# Side-chain replacements in a nanobody against NosL

The target is NosL from Campylobacterota, an accessory protein of nitrous oxide reductase. Its site is mostly loops, including residues 53–60 and 125–130, with neighboring helical residues. The binder is a 119-residue nanobody, numbered sequentially along its chain rather than by an antibody scheme. All structures and binding effects here are computational predictions, not measurements.

Target sequence: MQKKLLISLTLASIMLIGCANNDTKPTTKKFERFQTVAIEKTTMLQSGKDKYSCPECGMKLPMFYKTNHSATSNGKVKQYCSIHCLVEDKSIKKSNIKDMKVVAIDSLKFISVKDAIYVVGSEKKGTMSGLSKYAFEGRMSARRFVKEHQGRVMSFDEAYEYALKDFAH

Starting binder: QVQLVESGGGLVQPGGSLRLSCAASGSIDSVDLMGWYRQAPGEQRESVASMTDGGSTIYADSVKGRFTISRDNAKNTVALQMNSLKPEDTAVYYCHAAVETSRFYGGYWGQGTQVTVSS

Co-folded model of the target and the binder:
């Protein structure tokens, strides 16, 4: 008997118990933060005392994991809460940036920004910017996200140009 | 838009106590995380303590047992009780908040308050 069958039977039993004629769920439901990922499902690339914090804005990286970016900045690996803080380090502080990566929200893996499909301007709130930017590894996942949450598909270079506007006066 | 104002820094002898306070104001739907960072001259800014809106805390190892973070969610304030202060605690202390606005999640810093521990 496959382990998947046992898991399915367990889930069905739980659902049957939870659904058995008495729905005690409240009429209002707290919304979970879309961007948060449990620590054990995240990849932390920084080391030392502040491995969990965006070096630019101090935001906790697991709480905003679905917008995380990384790069080698002046020879040191940094992990940013969002493209906004990567843009700050690269274009405002003028750091030497190499090996830019982004969390693809369909796989939760870091991928090269060159391979990422960005959805910009969805109704899912962004990190550090009023114009949201979420990255995907798969085109079908990005198209499904656009259907559900609006936005437009863009490359990293296009998303970067929009993020630069966060710093304009 | 969003401002954080710290208070409570100062000069204290080793073994003394200080209480830092910070209030967040502006266009805020909720404050997801509040906390304290510090920066000594020539050092990188480091996390000291943080607390979620649900009350979960994280402390730096160097301050555990000596510092206590607390929040008043109704007033969007956070405090840091610092006991048994050591010269190595000397730094500028910054309030930090991760907030949700109607449009996005943002991180904000206070201006900083100096804490000096010296005889």
């Amino acid at each position: 008997m496959q382990k998947k069958l046992l898991i399915s039977l367990t889930l069905a039993s739980i659902m049957l118990i939870g659904c058995a004629n008495n729905d005690t769920k409240p009429t209002t439901k707290k919304f979970e933060r879309f961007q948060t990922v449990a620590i054990e499902k995240t990849t932390m690339l920084q080391s030392g005392k502040d491995k969990y914090s965006c070096p630019e804005c101090g935001m906790k990286l697991p709480m905003f994991y679905k917008t995380n970016h990384s790069a080698t900045s002046n020879g040191k690996v940094k992990q940013y809460c969002s493209i906004h803080c990567l843009v700050e380090d690269k274009s405002i502080k003028k750091s030497n940036i190499k090996d830019m990566k982004v969390v693809a929200i369909d796989s939760l893996k870091f991928i090269s920004v060159k391979d990422a499909i960005y959805v910009v301007g969805s109704e899912k709130k962004g990190t550090m910017s009023g114009l949201s930017k979420y990255a995907f590894e798969g085109r079908m996942s990005a198209r499904r996200f656009v259907k559900e949450h609006q936005g437009r598909v863009m490359s990293f270079d296009e998303a970067y140009e929009y993020a630069l506007k966060d710093f304009a006066h | 838009q969003v401002q954080l104002v710290e208070s409570g820094g100062g000069l204290v002898q080793p073994g003394g106590s200080l209480r830092l306070s910070c209030a967040a104001s502006g266009s805020i739907d909720s404050v997801d995380l509040m906390g304290w960072y510090r920066q000594a001259p020539g050092e990188q800014r480091e996390s000291v303590a943080s607390m979620t809106d649900g009350g979960s805390t994280i402390y730096a190892d160097s301050v555990k047992g000596r510092f206590t973070i607390s929040r008043d969610n109704a007033k969007n304030t956070v405090a840091l009780q610092m006991n048994s202060l050591k010269p190595e605690d000397t730094a500028v202390y910054y309030c930090h908040a991760a907030v949700e606005t109607s449009r996005f999640y943002g991180g904000y810093w206070g201006q900083g308050t100096q804490v000096t521990v010296s005889s």

The starting binder is the first lead, and each step modifies the current lead.

## Step 1. S30R, D32P, S102R

The variant with S30R and D32P in CDR1 and S102R in CDR3 has higher predicted affinity than the start. Binder position 32 trades a salt bridge with target R33 for proline packing against it. Position 30 has no persistent contact before or after, and position 102 still only grazes target K125. Proline may stiffen CDR1, but no replacement is tested separately. All three carry forward.

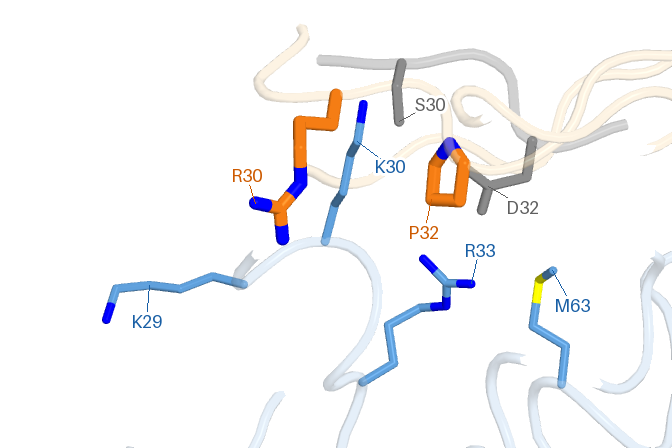
D32P and S30R near target K29, K30, R33 and M63, with old side chains gray, new ones orange and target residues blue. In every panel, a dashed line is a polar contact in that particular model; a bond that most other predictions lack is treated as absent in the text.

## Step 2. T57Q

With T57Q introduced in CDR2, predicted affinity holds about steady. Neither threonine nor glutamine keeps contact with the target, so the longer polar side chain apparently has nothing to engage. The current lead keeps T57.

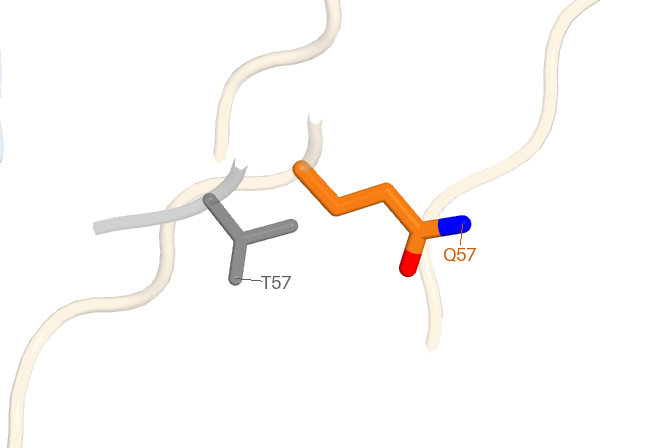
T57Q, with no target residue close enough to draw.

## Step 3. R30Y, S56L, G107V

Applied to the current lead, R30Y (CDR1), S56L (CDR2) and G107V (CDR3) strongly disfavor predicted binding. Binder Y30 brushes target R33, and position 56 stays out of contact. V107 presses against target C57, M59 and M128, which glycine only skimmed.

In the binder framework, Y37 loses its hydrogen bond to target K60, and W109 its packing on target G58. Valine may wedge the surfaces apart, though its effect is not isolated. None is kept.

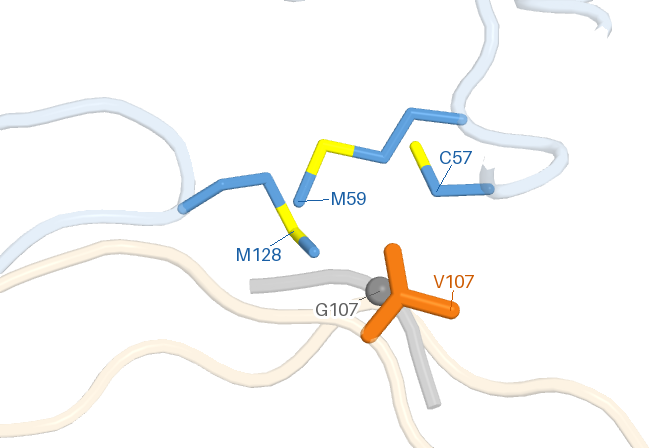
G107V beside target C57, M59 and M128.

## Step 4. L33W

The model says L33W in CDR1 weakens the interface. Both side chains rest against target K60 and M63, so the larger ring finds no new partner. Leucine may simply fit this space better, and it stays.

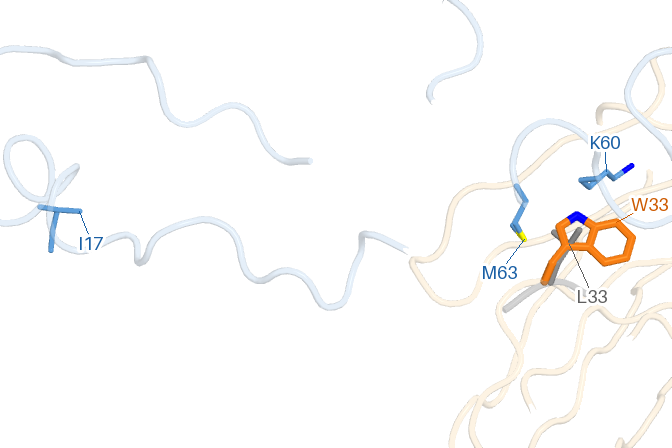
L33W with target I17, K60 and M63.

## Step 5. F104R

For F104R in CDR3, the predicted outcome is a gain of affinity. The binder's phenylalanine lies against target G126, M128, S129 and G130. Arginine keeps the S129 and G130 packing and hydrogen-bonds to the M128 backbone. That bond need not be the cause, since shedding a rigid ring may itself suit this loop. R104 joins the current lead.

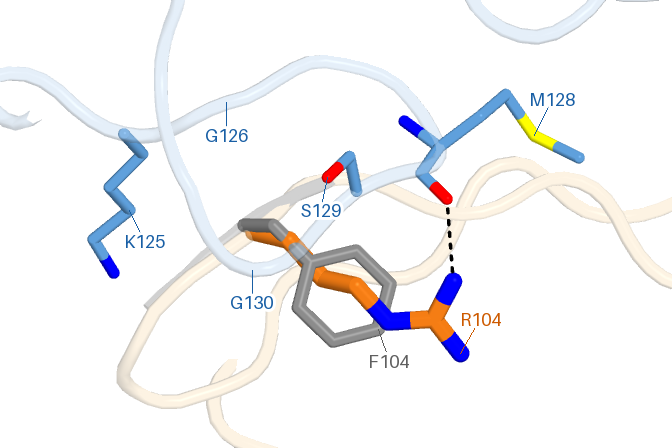
F104R alongside target K125, G126 and M128–G130.

## Step 6. D53E

Variant D53E, in CDR2, roughly matches the current lead in predicted affinity. The binder's aspartate touches target F31 and forms a salt bridge with target R33, while glutamate holds neither contact. These interactions therefore seem to contribute little on balance. D53 stays.

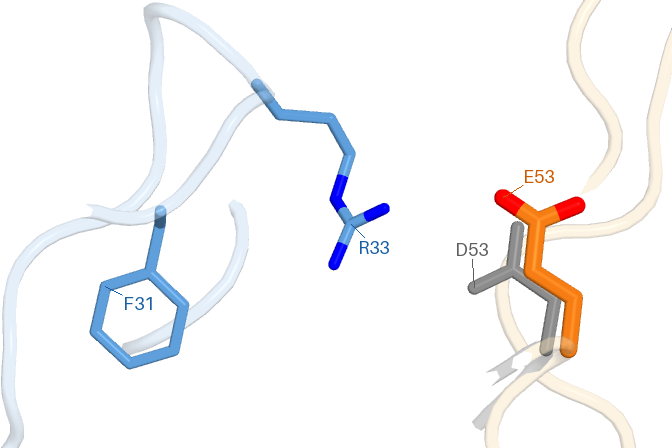
D53E near target F31 and R33.

## Step 7. P32D, Y105Q, G107V

With P32D in CDR1 and Y105Q and G107V in CDR3, predicted affinity falls sharply and the binder docks differently. Binder D32 regains its salt bridge with target R33, and V107 leans on target M128.

The broadest change is at binder position 105. Tyrosine packs against target R33, Q35, F64 and K125, while its backbone pairs with those of target G126 and M128. Glutamine only touches target T127 and bonds to the M128 backbone. Losing the ring is a plausible cause, but the other replacements may contribute. All are dropped.

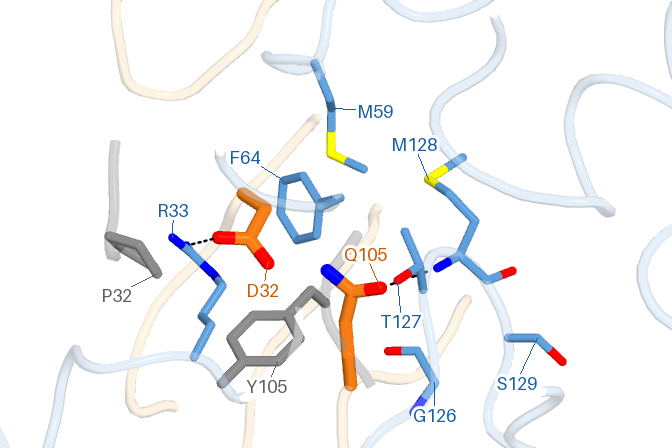
Y105Q and P32D with target R33, M59, F64 and G126–S129.

## Step 8. H96W, R103P, G106W

Applied together in CDR3, H96W, R103P and G106W heavily disfavor predicted binding. The variant cannot be placed reliably, so its contacts are unknown.

In the current lead, H96 hydrogen-bonds to the backbone of target C57 and lies against target G58 and M59. Binder R103 pairs backbones with target G126, and binder G106 skims target M59 and M128. Proline lacks a backbone NH and the tryptophans need much more room, so any of them could be responsible. None carries forward.

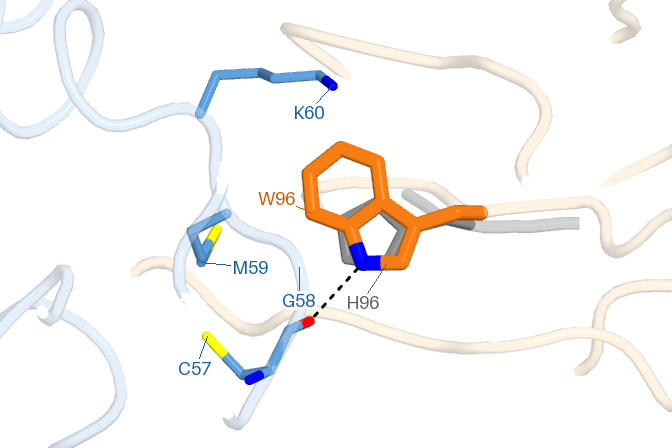
H96W beside target C57, G58, M59 and K60.

## Step 9. G54W, R102W, Y105L

The model says G54W in CDR2, with R102W and Y105L in CDR3, greatly weakens the interface, and it finds no dependable docking arrangement. In the current lead, G54 has no lasting contact and R102 only brushes target K125, whereas Y105 is extensively engaged. As in step 7, suspicion falls on removing the tyrosine, again without a separate test. The set is discarded.

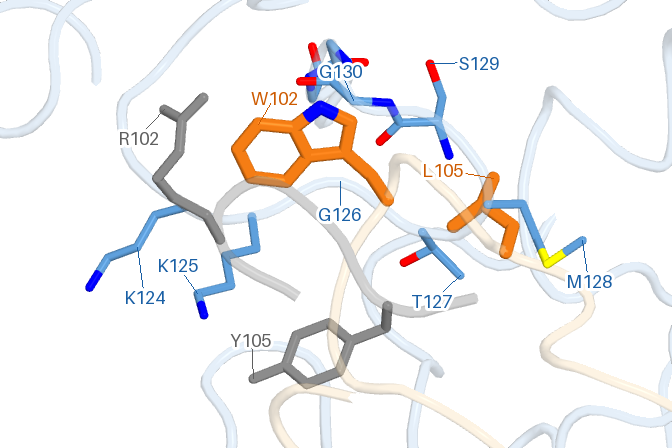
Y105L and R102W, laid onto the earlier design's pose, with target K124–S132.

## Step 10. G54L

For G54L in CDR2, the prediction is essentially no change in affinity. Leucine just reaches target F31, where glycine had no regular partner. There seems to be room for a side chain but little surface to bury. G54 stays.

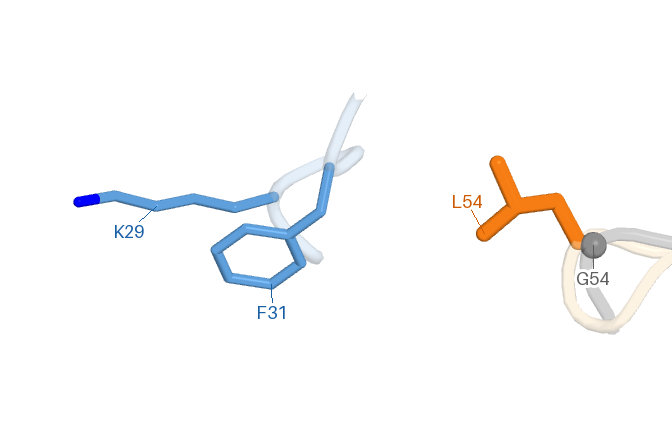
G54L near target K29 and F31.

## Step 11. R30Y

Variant R30Y, in CDR1, has lower predicted affinity than the current lead. Binder R30 sits near the like-charged target R33, and tyrosine replaces that with a glancing contact. Removing a repulsion would normally help, so the contacts do not explain the loss. This replacement may account for part of the drop in step 3. R30 is retained.

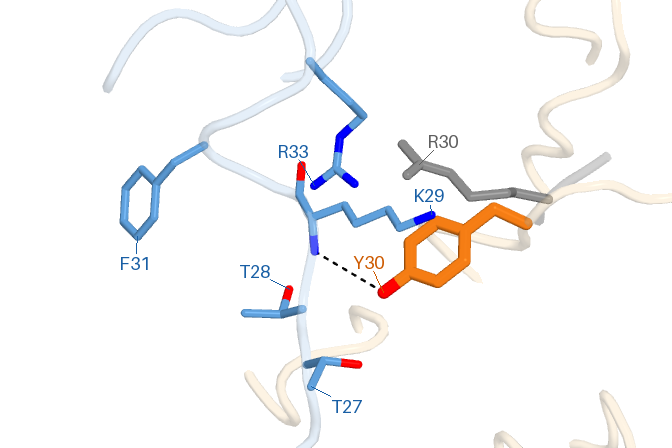
R30Y with target T27–K29, F31 and R33.

## Step 12. T101L

With T101L introduced in CDR3, predicted affinity rises. The backbone at this position hydrogen-bonds to target K125 both before and after, and the differences appear elsewhere. Binder E43 gains a salt bridge with target K49, while binder R45 and W109 gain hydrogen bonds to the backbones of target C54 and C57, respectively. Binder D53 loses its salt bridge with target R33.

Leucine may act indirectly, adjusting CDR3 so that the framework seats better. L101 enters the current lead.

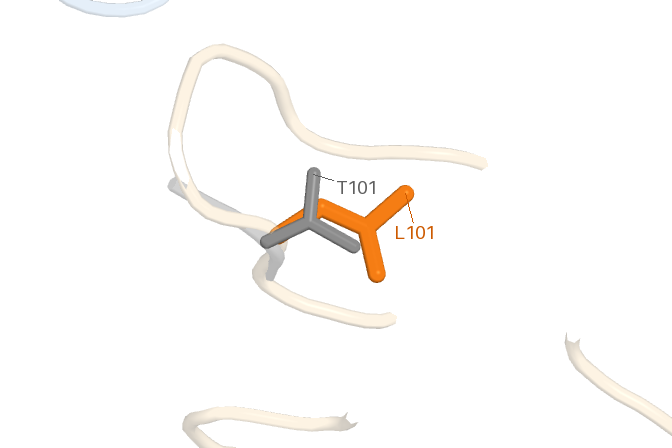
T101L, with no target residue near enough to be shown.

## Step 13. A98W

Applied to the current lead, A98W in CDR3 strongly disfavors predicted binding and leaves the binder's placement uncertain. Alanine nestles against target M59 and F64. The patch is hydrophobic, but it probably has space for a methyl group and not for an indole ring. A98 stays.

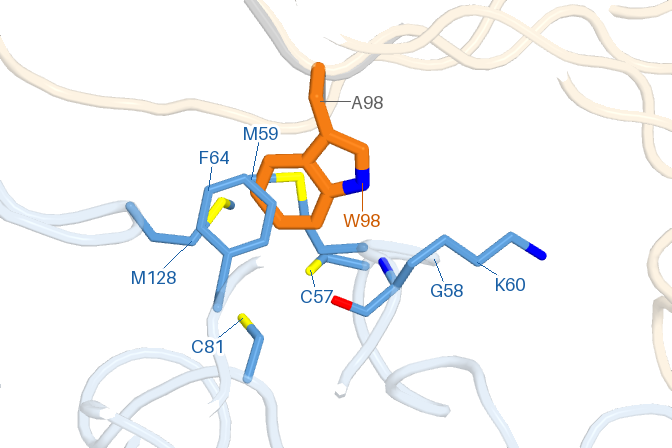
A98W, laid onto the earlier design's pose, among target C57–K60, F64, C81 and M128.

## Step 14. R104V

The model says R104V in CDR3 leaves interface strength about the same. In the current lead, R104 lies against target G126 and M128–G130, now without the hydrogen bond seen in step 5. Valine keeps the M128–G130 packing, while binder R45 loses its bond to the target C54 backbone.

Positive charge thus appears unnecessary here, and the earlier gain may owe more to removing phenylalanine. R104 remains.

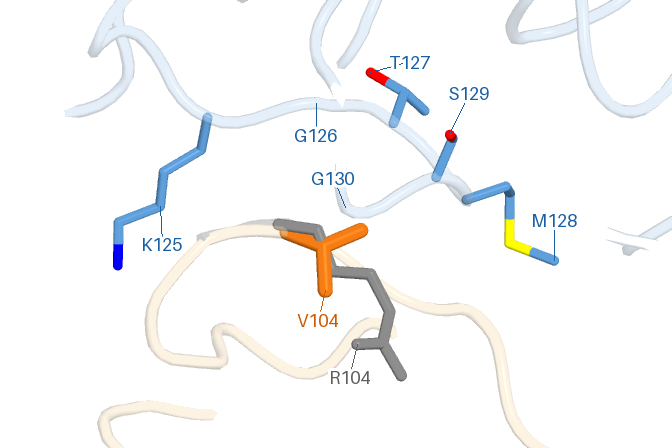
R104V with target K125–G130, the old binder laid onto the new pose.

## Step 15. R102S

For R102S, restoring the starting CDR3 residue, the predicted outcome is little change in affinity. Binder R102 hydrogen-bonds through its backbone to target K125, which serine only grazes. The arginine appears dispensable, suggesting that the gain in step 1 came mainly from CDR1. The current lead keeps R102.

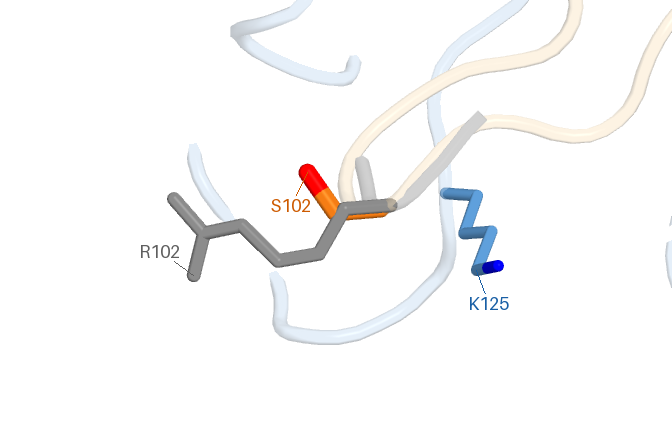
R102S beside target K125.

## Step 16. D29S, S56I, G106A

The variant with D29S (CDR1), S56I (CDR2) and G106A (CDR3) is about level with the current lead in predicted affinity. Binder position 29 loses its salt bridge with target K125, position 56 remains out of contact, and A106 skims target M59 and M128 as glycine did.

Binder R104 regains its bond to the target M128 backbone, while binder E43 loses its salt bridge with target K49 and binder W109 its bond to the target C57 backbone. These shifts may be minor or may offset each other. None of the replacements is adopted.

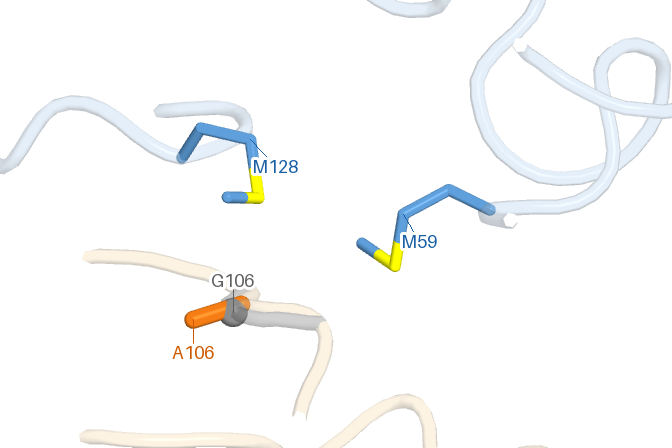
G106A next to target M59 and M128.

## The best design

The lead from step 12 is the best overall, carrying S30R, D32P, T101L, S102R and F104R. It is predicted to bind far better than the start, with a confidently modelled interface.

Final binder: QVQLVESGGGLVQPGGSLRLSCAASGSIDRVPLMGWYRQAPGEQRESVASMTDGGSTIYADSVKGRFTISRDNAKNTVALQMNSLKPEDTAVYYCHAAVELRRRYGGYWGQGTQVTVSS

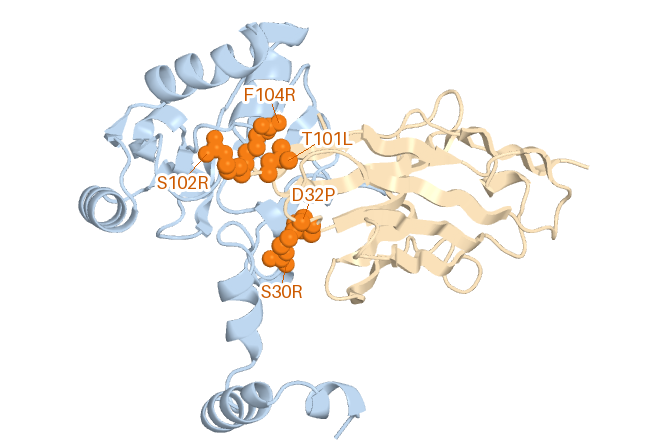
The whole final complex, with the target pale blue, the binder pale orange and side chains that differ from the start as orange spheres.

## What the predictions favor against NosL

The predictions favor a CDR3 whose backbone at positions 101–103 and 105 hydrogen-bonds along target K125–M128, with binder E100 forming a salt bridge to target K125. Binder Y105 spreads its ring across target R33, Q35, F64 and K125. Both variants lacking it fare far worse, though each has other replacements. Binder H96 and framework Y37, R45 and W109 hold target residues 53–60 through hydrogen bonds and packing.

Near target M59, K60, M63 and F64, modest side chains are favored: alanine at binder position 98 and leucine at 33. Elsewhere in the binder, the models prefer leucine to threonine at 101, arginine to tyrosine at 30, and a non-aromatic residue, arginine or valine, at 104. Proline at 32 belongs to a favorable combination but is never tested alone. The conservative or modest replacements tried at 53, 54, 57 and 102 make little difference.

The predictions argue against tryptophan at binder positions 33 and 98 and, less certainly, against added bulk at 96, valine at 107, proline at 103 and tryptophan at 106. They favor a close fit that preserves the backbone hydrogen bonds over larger side chains or peripheral salt bridges.